# A minibinder against VirB7

The target was VirB7, a putative type IV secretion system lipoprotein from Bacteroidaceae. The site was formed mainly by strands and loops, with hydrophobic side chains interspersed among lysines and arginines. All structures and binding effects described here come from computation, and none was measured.

Target sequence: MRKILYLLLLMVGLAGCRSSKQAAGIAVPETAHYLSSRLQLTIPSGTNGSITTGGTMKMKGGERVQLSILMPILRTEIARLEITPDEILLVDRMNKRYVRASRSELNDILPKEARFSKLEKLLLDASLPEGKSELSGKELGIPSLEKAKVRLYDFSSKEFVMTPTEISDRYTQVPLTELLNMLTKL

Starting binder, 68 residues: DEFEFDEDDPDLLDDPEKVLDILQEKGGMSSSEVKRFFRKYREFFYKIFGFDPNPNSLSGQIRELLSR

This is the structural model for those sequences.
Amino acid sequence: MRKILYLLLLMVGLAGCRSSKQAAGIAVPETAHYLSSRLQLTIPSGTNGSITTGGTMKMKGGERVQLSILMPILRTEIARLEITPDEILLVDRMNKRYVRASRSELNDILPKEARFSKLEKLLLDASLPEGKSELSGKELGIPSLEKAKVRLYDFSSKEFVMTPTEISDRYTQVPLTELLNMLTKL
Amino acid sequence: DEFEFDEDDPDLLDDPEKVLDILQEKGGMSSSEVKRFFRKYREFFYKIFGFDPNPNSLSGQIRELLSR
């Protein structure tokens, strides 16, 4: 029954696909905009419980968003989600596995409004003084976190060095089909 | 700062003996508490990634150390 529900959600997402008709402007060099914050991720666990863990959000406008999840006590990164206009990279450092999915591979599954520019606008709007800083995984376009909540706080616009995620050869790539299994097991 | 990132050992998760020492010394955790801690994060990773843990994962390596 859950598989039918997720298939219906995917079909609704595809049917709701819309394109913005923006006039093609003259390309002007744009100063990169930086946004960072702390995050708190809460996921339902068991009947009445939840799992809460902390992390960071880092964004370089037009280029990359990195969400990092830290383990309490150890205070080291255990998971990372990296999003660019061209791909999504999900890294599991506890199990040394990752999923890499190109934008073209995802276009048949996700609606076109799930674009990098929409995520960028969502994060920028959340950073405003009266902005919505508590977001569901659905609002962030992260299907595996649909029932979770992300709280962003301690925003900063200071410039920082953003390094693309590097994955050592000790990691095993998990096929895109297993990412689709994550969508059906929520 | 509750969520400071520890940069003193960037490869910490590759050293299960050090992870265990930190959890037991700084965290004050018994062996059963460490096992519950990693079971909680196994569930967390299953909800995020949707697949079973690797037997050679950090949690599997910690469980091996605790069986000695």

Each candidate was made from, and compared with, the best design up to that point, called the baseline. Substitutions always refer to the binder.

## The N-terminal segment and the helical face

The first candidate was F5L+I22Y+F44W. In the starting design, F5 rested on target L70 and E77, I22 on target L74, and F44 on target L41 and I43. Predicted binding was weaker, and no reliable complex emerged. The larger rings at 22 and 44 may have fitted poorly, but the three effects could not be separated.

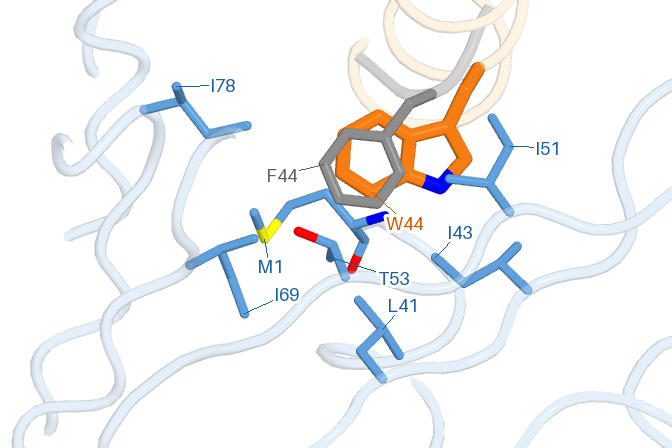
F44W near target L41, I43 and I51, with the old side chain gray, the new one orange and target residues blue. The close-ups each come from a single predicted structure, whose polar contacts are dashed; the text counts only contacts that most of the models share.

In E4F+F5W+I22Q, E4 had formed a salt bridge with target R75, while F5 and I22 had the contacts just described. Predicted binding was about the same. F4 only grazed the target, W5 spread over target T56, K58, S68, E77 and R80, and Q22 stayed on L74. The broader ring may have offset the lost charge pair.

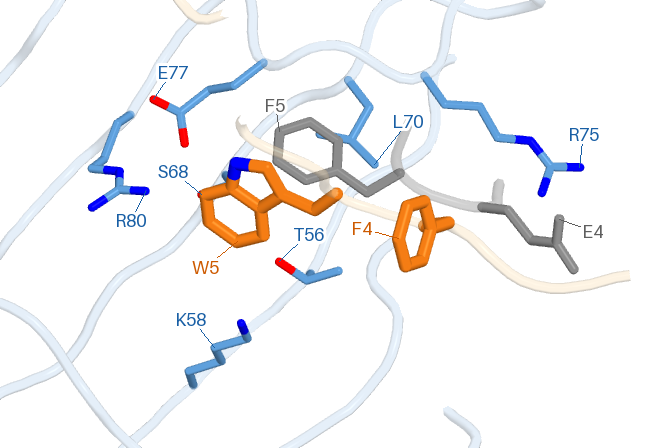
F5W and E4F with target K58, L70, R75, E77 and R80.

V19I+Y41L+F44L altered the residues lying against target L74, M71 and I78, and L41 and I43, respectively. The predicted effect was neutral. In a shifted pose, I19 kept target L74, the binder's L41 met target M71 and M94, and L44 met target I43, I51 and T53. Aliphatic side chains apparently could cover this greasy surface too.

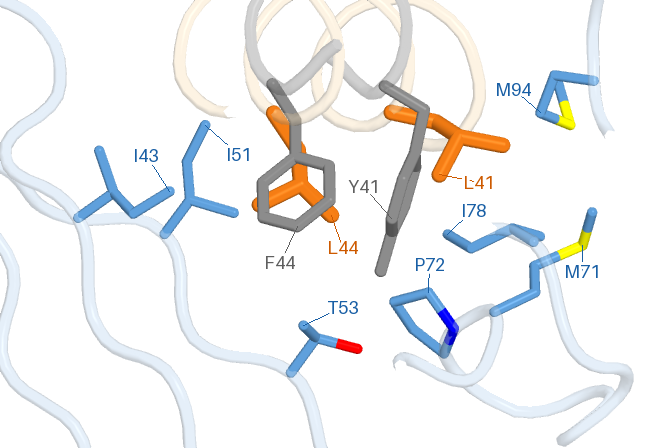
Y41L and F44L among target I43, I51, T53, M71 and M94.

E4K+L12F+F51K replaced the partner of target R75, a leucine on target L74, and a ring on target R97 and V174. The combination was expected to hurt, and the binder could not be placed with confidence. Both lysines put positive charge where an arginine had been a neighbor, so repulsion was a plausible cause.

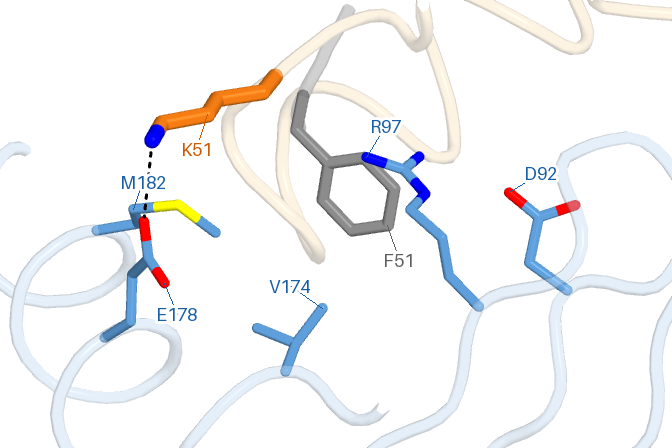
F51K near target D92, R97 and V174.

Next came V19I+F45Y+I48Q. V19 touched target L74, F45 sat among target I78, A79, D92 and M94, and I48 brushed target L145. Predicted binding weakened, with no dependable pose. Since V19I had been tolerated earlier, suspicion fell on the polar groups added at 45 and 48, which would be costly to bury.

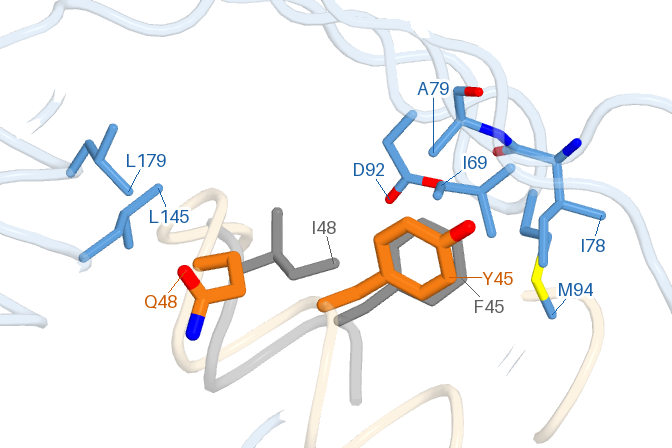
F45Y and I48Q with target I78, A79, D92, M94 and L145.

In E2R+F38Y+N54T, the old F38 lay on target M94, whereas E2 barely reached target R38 and N54 skimmed target N95 and R97. The predicted effect was negative, and the docking was again uncertain. An arginine near target R38 or a hydroxyl near M94 could each have been unfavorable.

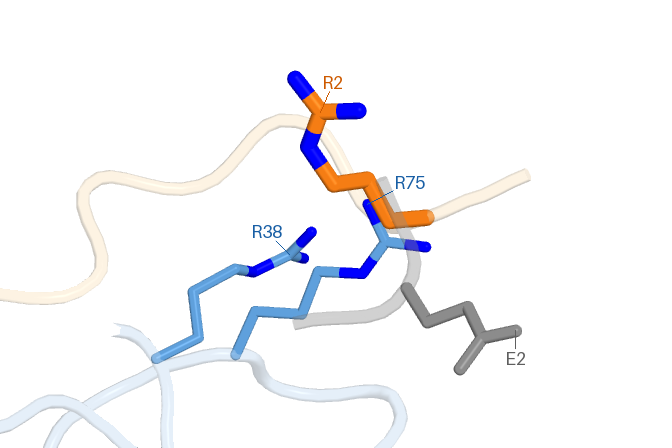
E2R, overlaid on the baseline pose, with target R38 and R75.

K40P+E43D+S57D changed a lysine on target I51, a glutamate at the fringe of target S45 and G46, and a serine on target N95. Predicted binding hardly moved, so the starting design remained the baseline. P40 still touched I51, D43 had no steady partner, and D57 only brushed N95. These peripheral contacts seemed to contribute little.

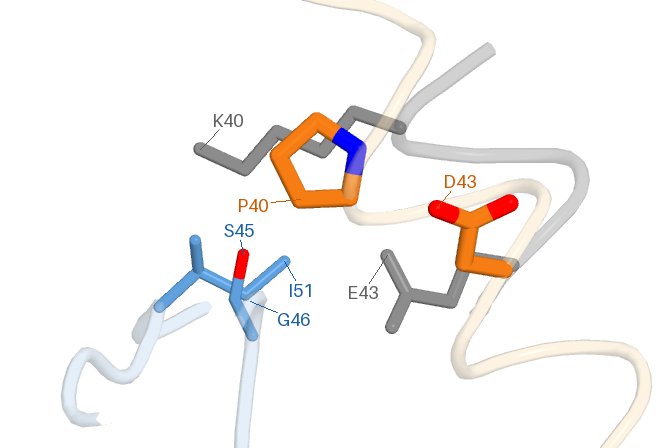
K40P and E43D beside target S45, G46 and I51.

## Helices 1 to 3 and their partners

P10D replaced a proline in helix 1 that had no steady contact with the target. Predicted binding was far stronger, and this candidate became the baseline. D10 formed a salt bridge with target K96, lay against target R170 and Y171, and hydrogen-bonded to Y171. A carboxylate evidently suited this basic patch, although the pose also shifted, and new contacts such as binder D9 on target T76 may have contributed.

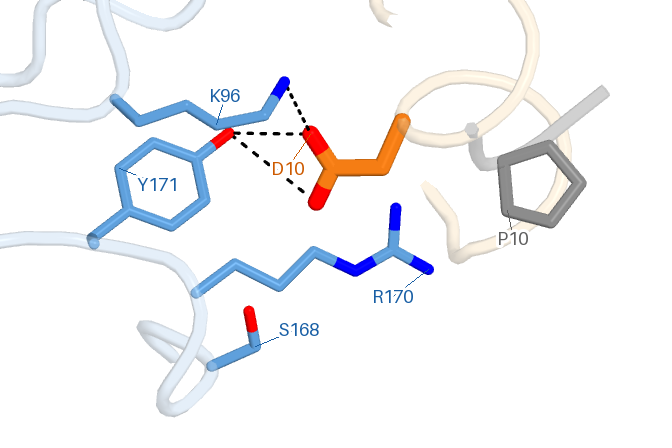
P10D with target K96, R170 and Y171, the old binder overlaid on the new pose.

Y41L+K47F+F49V followed. Binder Y41 now packed against target I78, D92 and M94, hydrogen-bonding to D92 and the I78 backbone. K47 touched target S144, and F49 spanned target L90, D92, R97, Y98, V99 and V174. The predicted effect was strongly negative. The leucine lost the hydrogen bonds, F47 met target L145, and V49 kept only L90 and D92. Shrinking F49 was a likely cause, though Y41L, tolerated before, may have cost more in this pose.

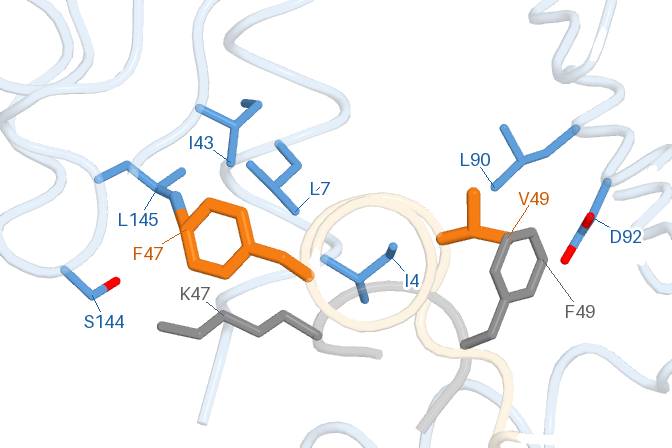
F49V and K47F with target L90, D92, S144 and L145, the old binder overlaid on the new pose.

L23Q+F37D+Y41K involved Y41 again, along with L23 on target M71 and I73, and F37 on target I51, M71, P72 and I78. Predicted binding was much weaker, and no credible complex was found. Polar and charged groups probably could not pay for losing their water against this hydrophobic surface.

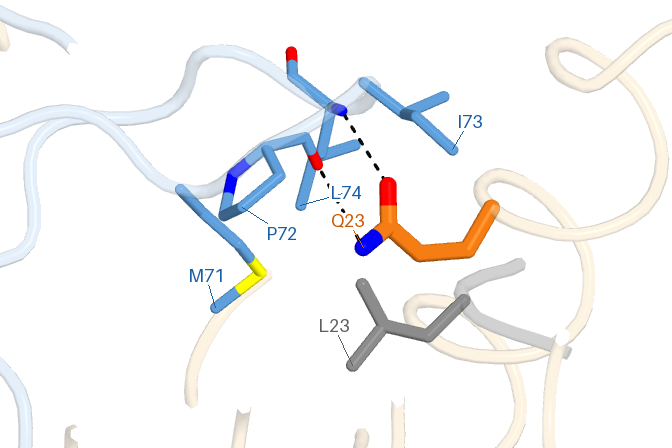
L23Q beside target M71, P72, I73 and L74.

D11T replaced an aspartate that formed a salt bridge with target R170. It was expected to hurt. T11 found no lasting partner, the pose moved, and binder F5 and D9 left target T76. Although binder D10 picked up salt bridges to target R93 and R170, the patch appeared to favor acids at both 10 and 11.

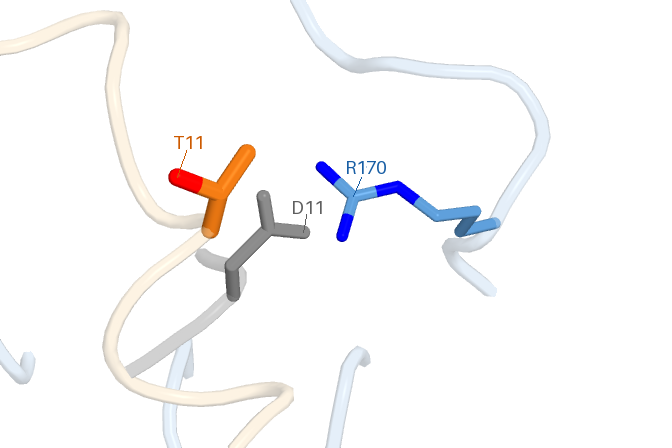
D11T beside target R170.

In F3Y+F44L+F45M, the original rings touched target T56 and L70, I43 and L145, and A79, respectively. The set was expected to help and was carried into the baseline. With another shift in pose, Y3 hydrogen-bonded to target K58 through its own backbone and also to the backbone of target E77. L44 covered target I43, I51 and T53, while M45 reached target I78, A79, D92 and M94. Both the hydrogen bonds and the flexible methionine may have improved the fit, but neither was tested alone.

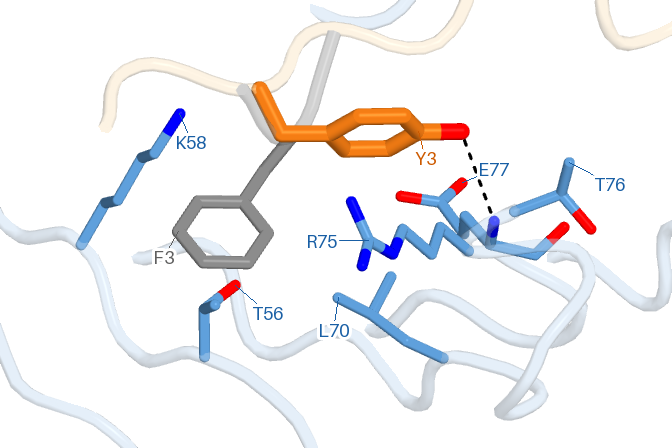
F3Y with target T56, K58, L70, T76 and E77.

## Around target M94 and R97

N54K changed a loop residue whose backbone hydrogen-bonded to target N95. Predicted binding was essentially unchanged, and the baseline stood. K54 lay against target R97, bringing like charges together, while binder E4 gained a salt bridge with target K58. Gains and losses may have cancelled.

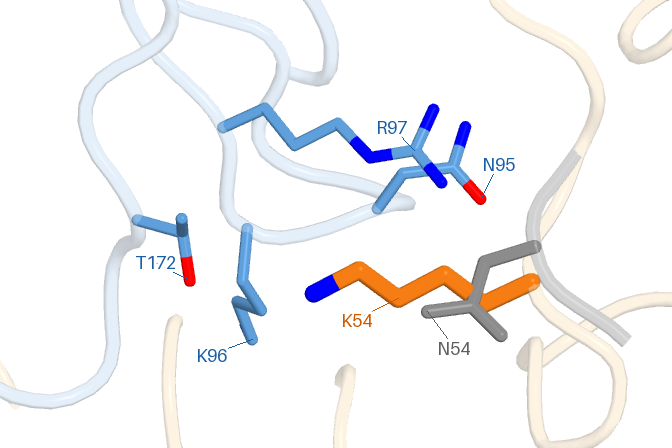
N54K near target N95, K96 and R97.

F38Y, this time alone, added a hydroxyl to a ring resting on target M71 and M94. The predicted effect was negative. Y38 kept only M94, and binder N54 lost its hydrogen bond to target N95. The methionines seemed to prefer a wholly nonpolar ring, consistent with the earlier candidate containing F38Y.

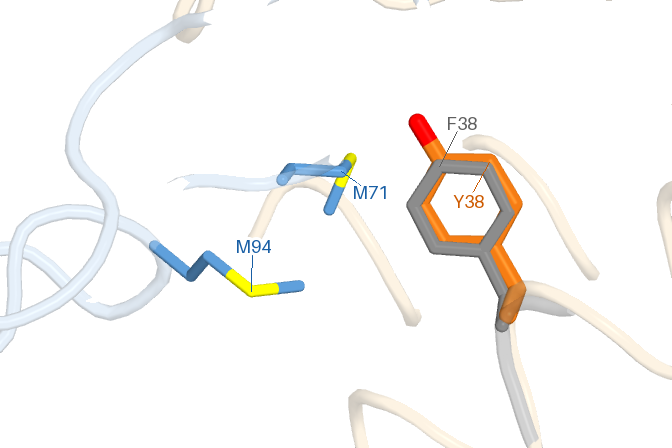
F38Y with target M71 and M94.

F51L shortened a side chain that touched target R97, V174, L179 and M182. Predicted binding was weaker. L51 no longer reached L179, and binder Y41 traded its hydrogen bond to target T53 for one to D92. In this background, either the reduced coverage or the rearrangement could have been responsible.

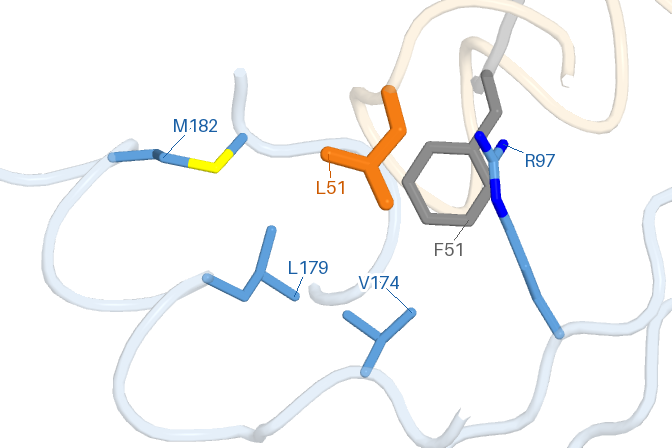
F51L with target R97, V174, L179 and M182.

## The rim of the interface

In D9P+L23Y+K47F, D9 had rested on target T76 and L23 on target I73 and L74, while K47 touched target I43 and hydrogen-bonded to the P44 backbone. Together they were expected to hurt. Y23 gained a hydrogen bond to the target P72 backbone, but P9 made only glancing contact, F47 exchanged its hydrogen bond for wider packing, and binder Y3 and F5 lost contacts. Proline may have unsettled the N-terminal segment, or K47F may have been at fault.

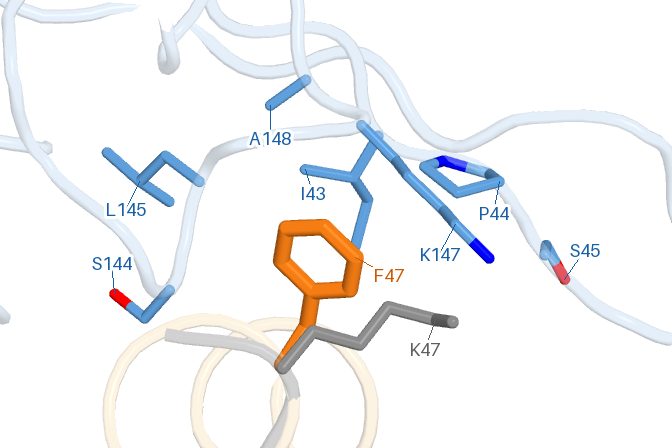
K47F among target I43, P44, L145 and A148.

E7D+D9Q+D10E altered helix 1, where E7 grazed target R170, D9 touched target T76, and D10 engaged target K96, R170 and Y171. The predicted effect was neutral, and the candidate was not kept. D7 lost contact, Q9 hydrogen-bonded to T76, and E10 retained the K96 salt bridge and Y171 hydrogen bond, though not the bonds to R170. Charge at position 10 seemed to matter more than length.

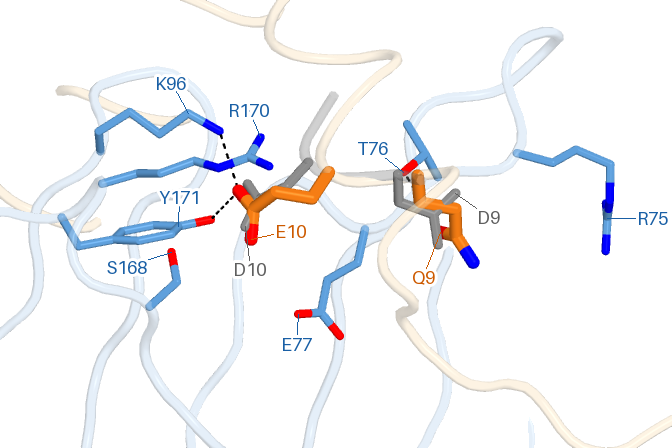
D10E and D9Q with target T76, K96, R170 and Y171.

L23Y+F51L+S57G changed the leucine on target I73 and L74, the ring spanning target R97, V174, L179 and M182, and the serine on target N95. Predicted binding was stronger, making this the new baseline. Y23 again hydrogen-bonded to the target P72 backbone, L51 kept only R97 and V174, and G57 barely met the target. Elsewhere, binder E4 paired with target K58 and binder K26 reached target I73. Since F51L alone had been unfavorable, Y23, the glycine's backbone freedom, or the combination probably accounted for the gain.

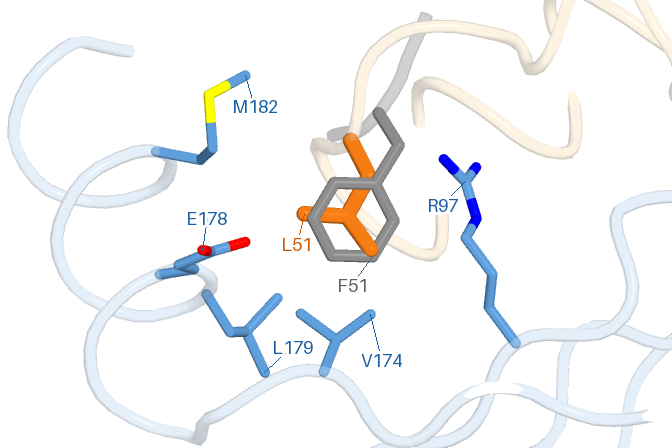
F51L with target R97, V174, E178, L179 and M182.

## What the target asks of a binder

The best design carried F3Y+P10D+L23Y+F44L+F45M+F51L+S57G. Its predicted binding was far stronger than that of the start, and its interface was modelled with confidence.

Final sequence: DEYEFDEDDDDLLDDPEKVLDIYQEKGGMSSSEVKRFFRKYRELMYKIFGLDPNPNGLSGQIRELLSR

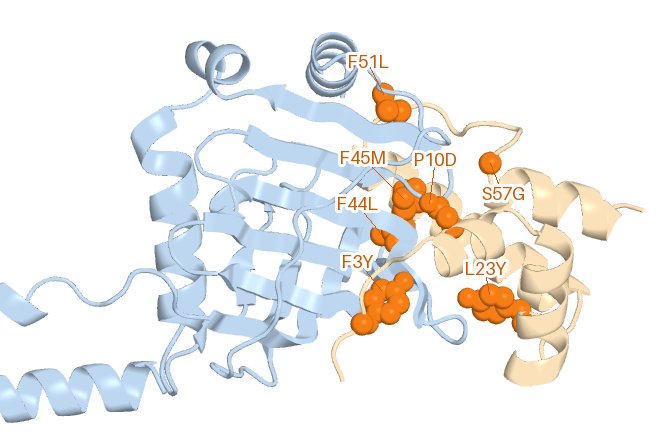
The final complex, with the target pale blue, the binder pale orange and side chains that differ from the start as orange spheres.

The predictions favored acidic side chains facing target K96 and R170. The clearest evidence came from binder positions 10 and 11, supported by D14 in the same patch.

They also favored hydrophobic coverage of target I43, I51, M71, I78, L90 and M94 by helix 3, with rings at binder positions 37, 38, 41 and 49, leucine at 44 and methionine at 45. Binder L12, V19 and I22 covered target L74. Tyrosines at 3 and 23 offered hydrogen bonds to the target backbone, although their benefit was seen only in combinations. Position 51 was best kept hydrophobic, with its preferred size depending on the other substitutions.

The predictions argued against removing the acid at 11 or adding a hydroxyl at 38. Less directly, they disfavored a small residue at 49, phenylalanine at 47, lysines at 4 and 51, and polar or charged replacements across the hydrophobic center.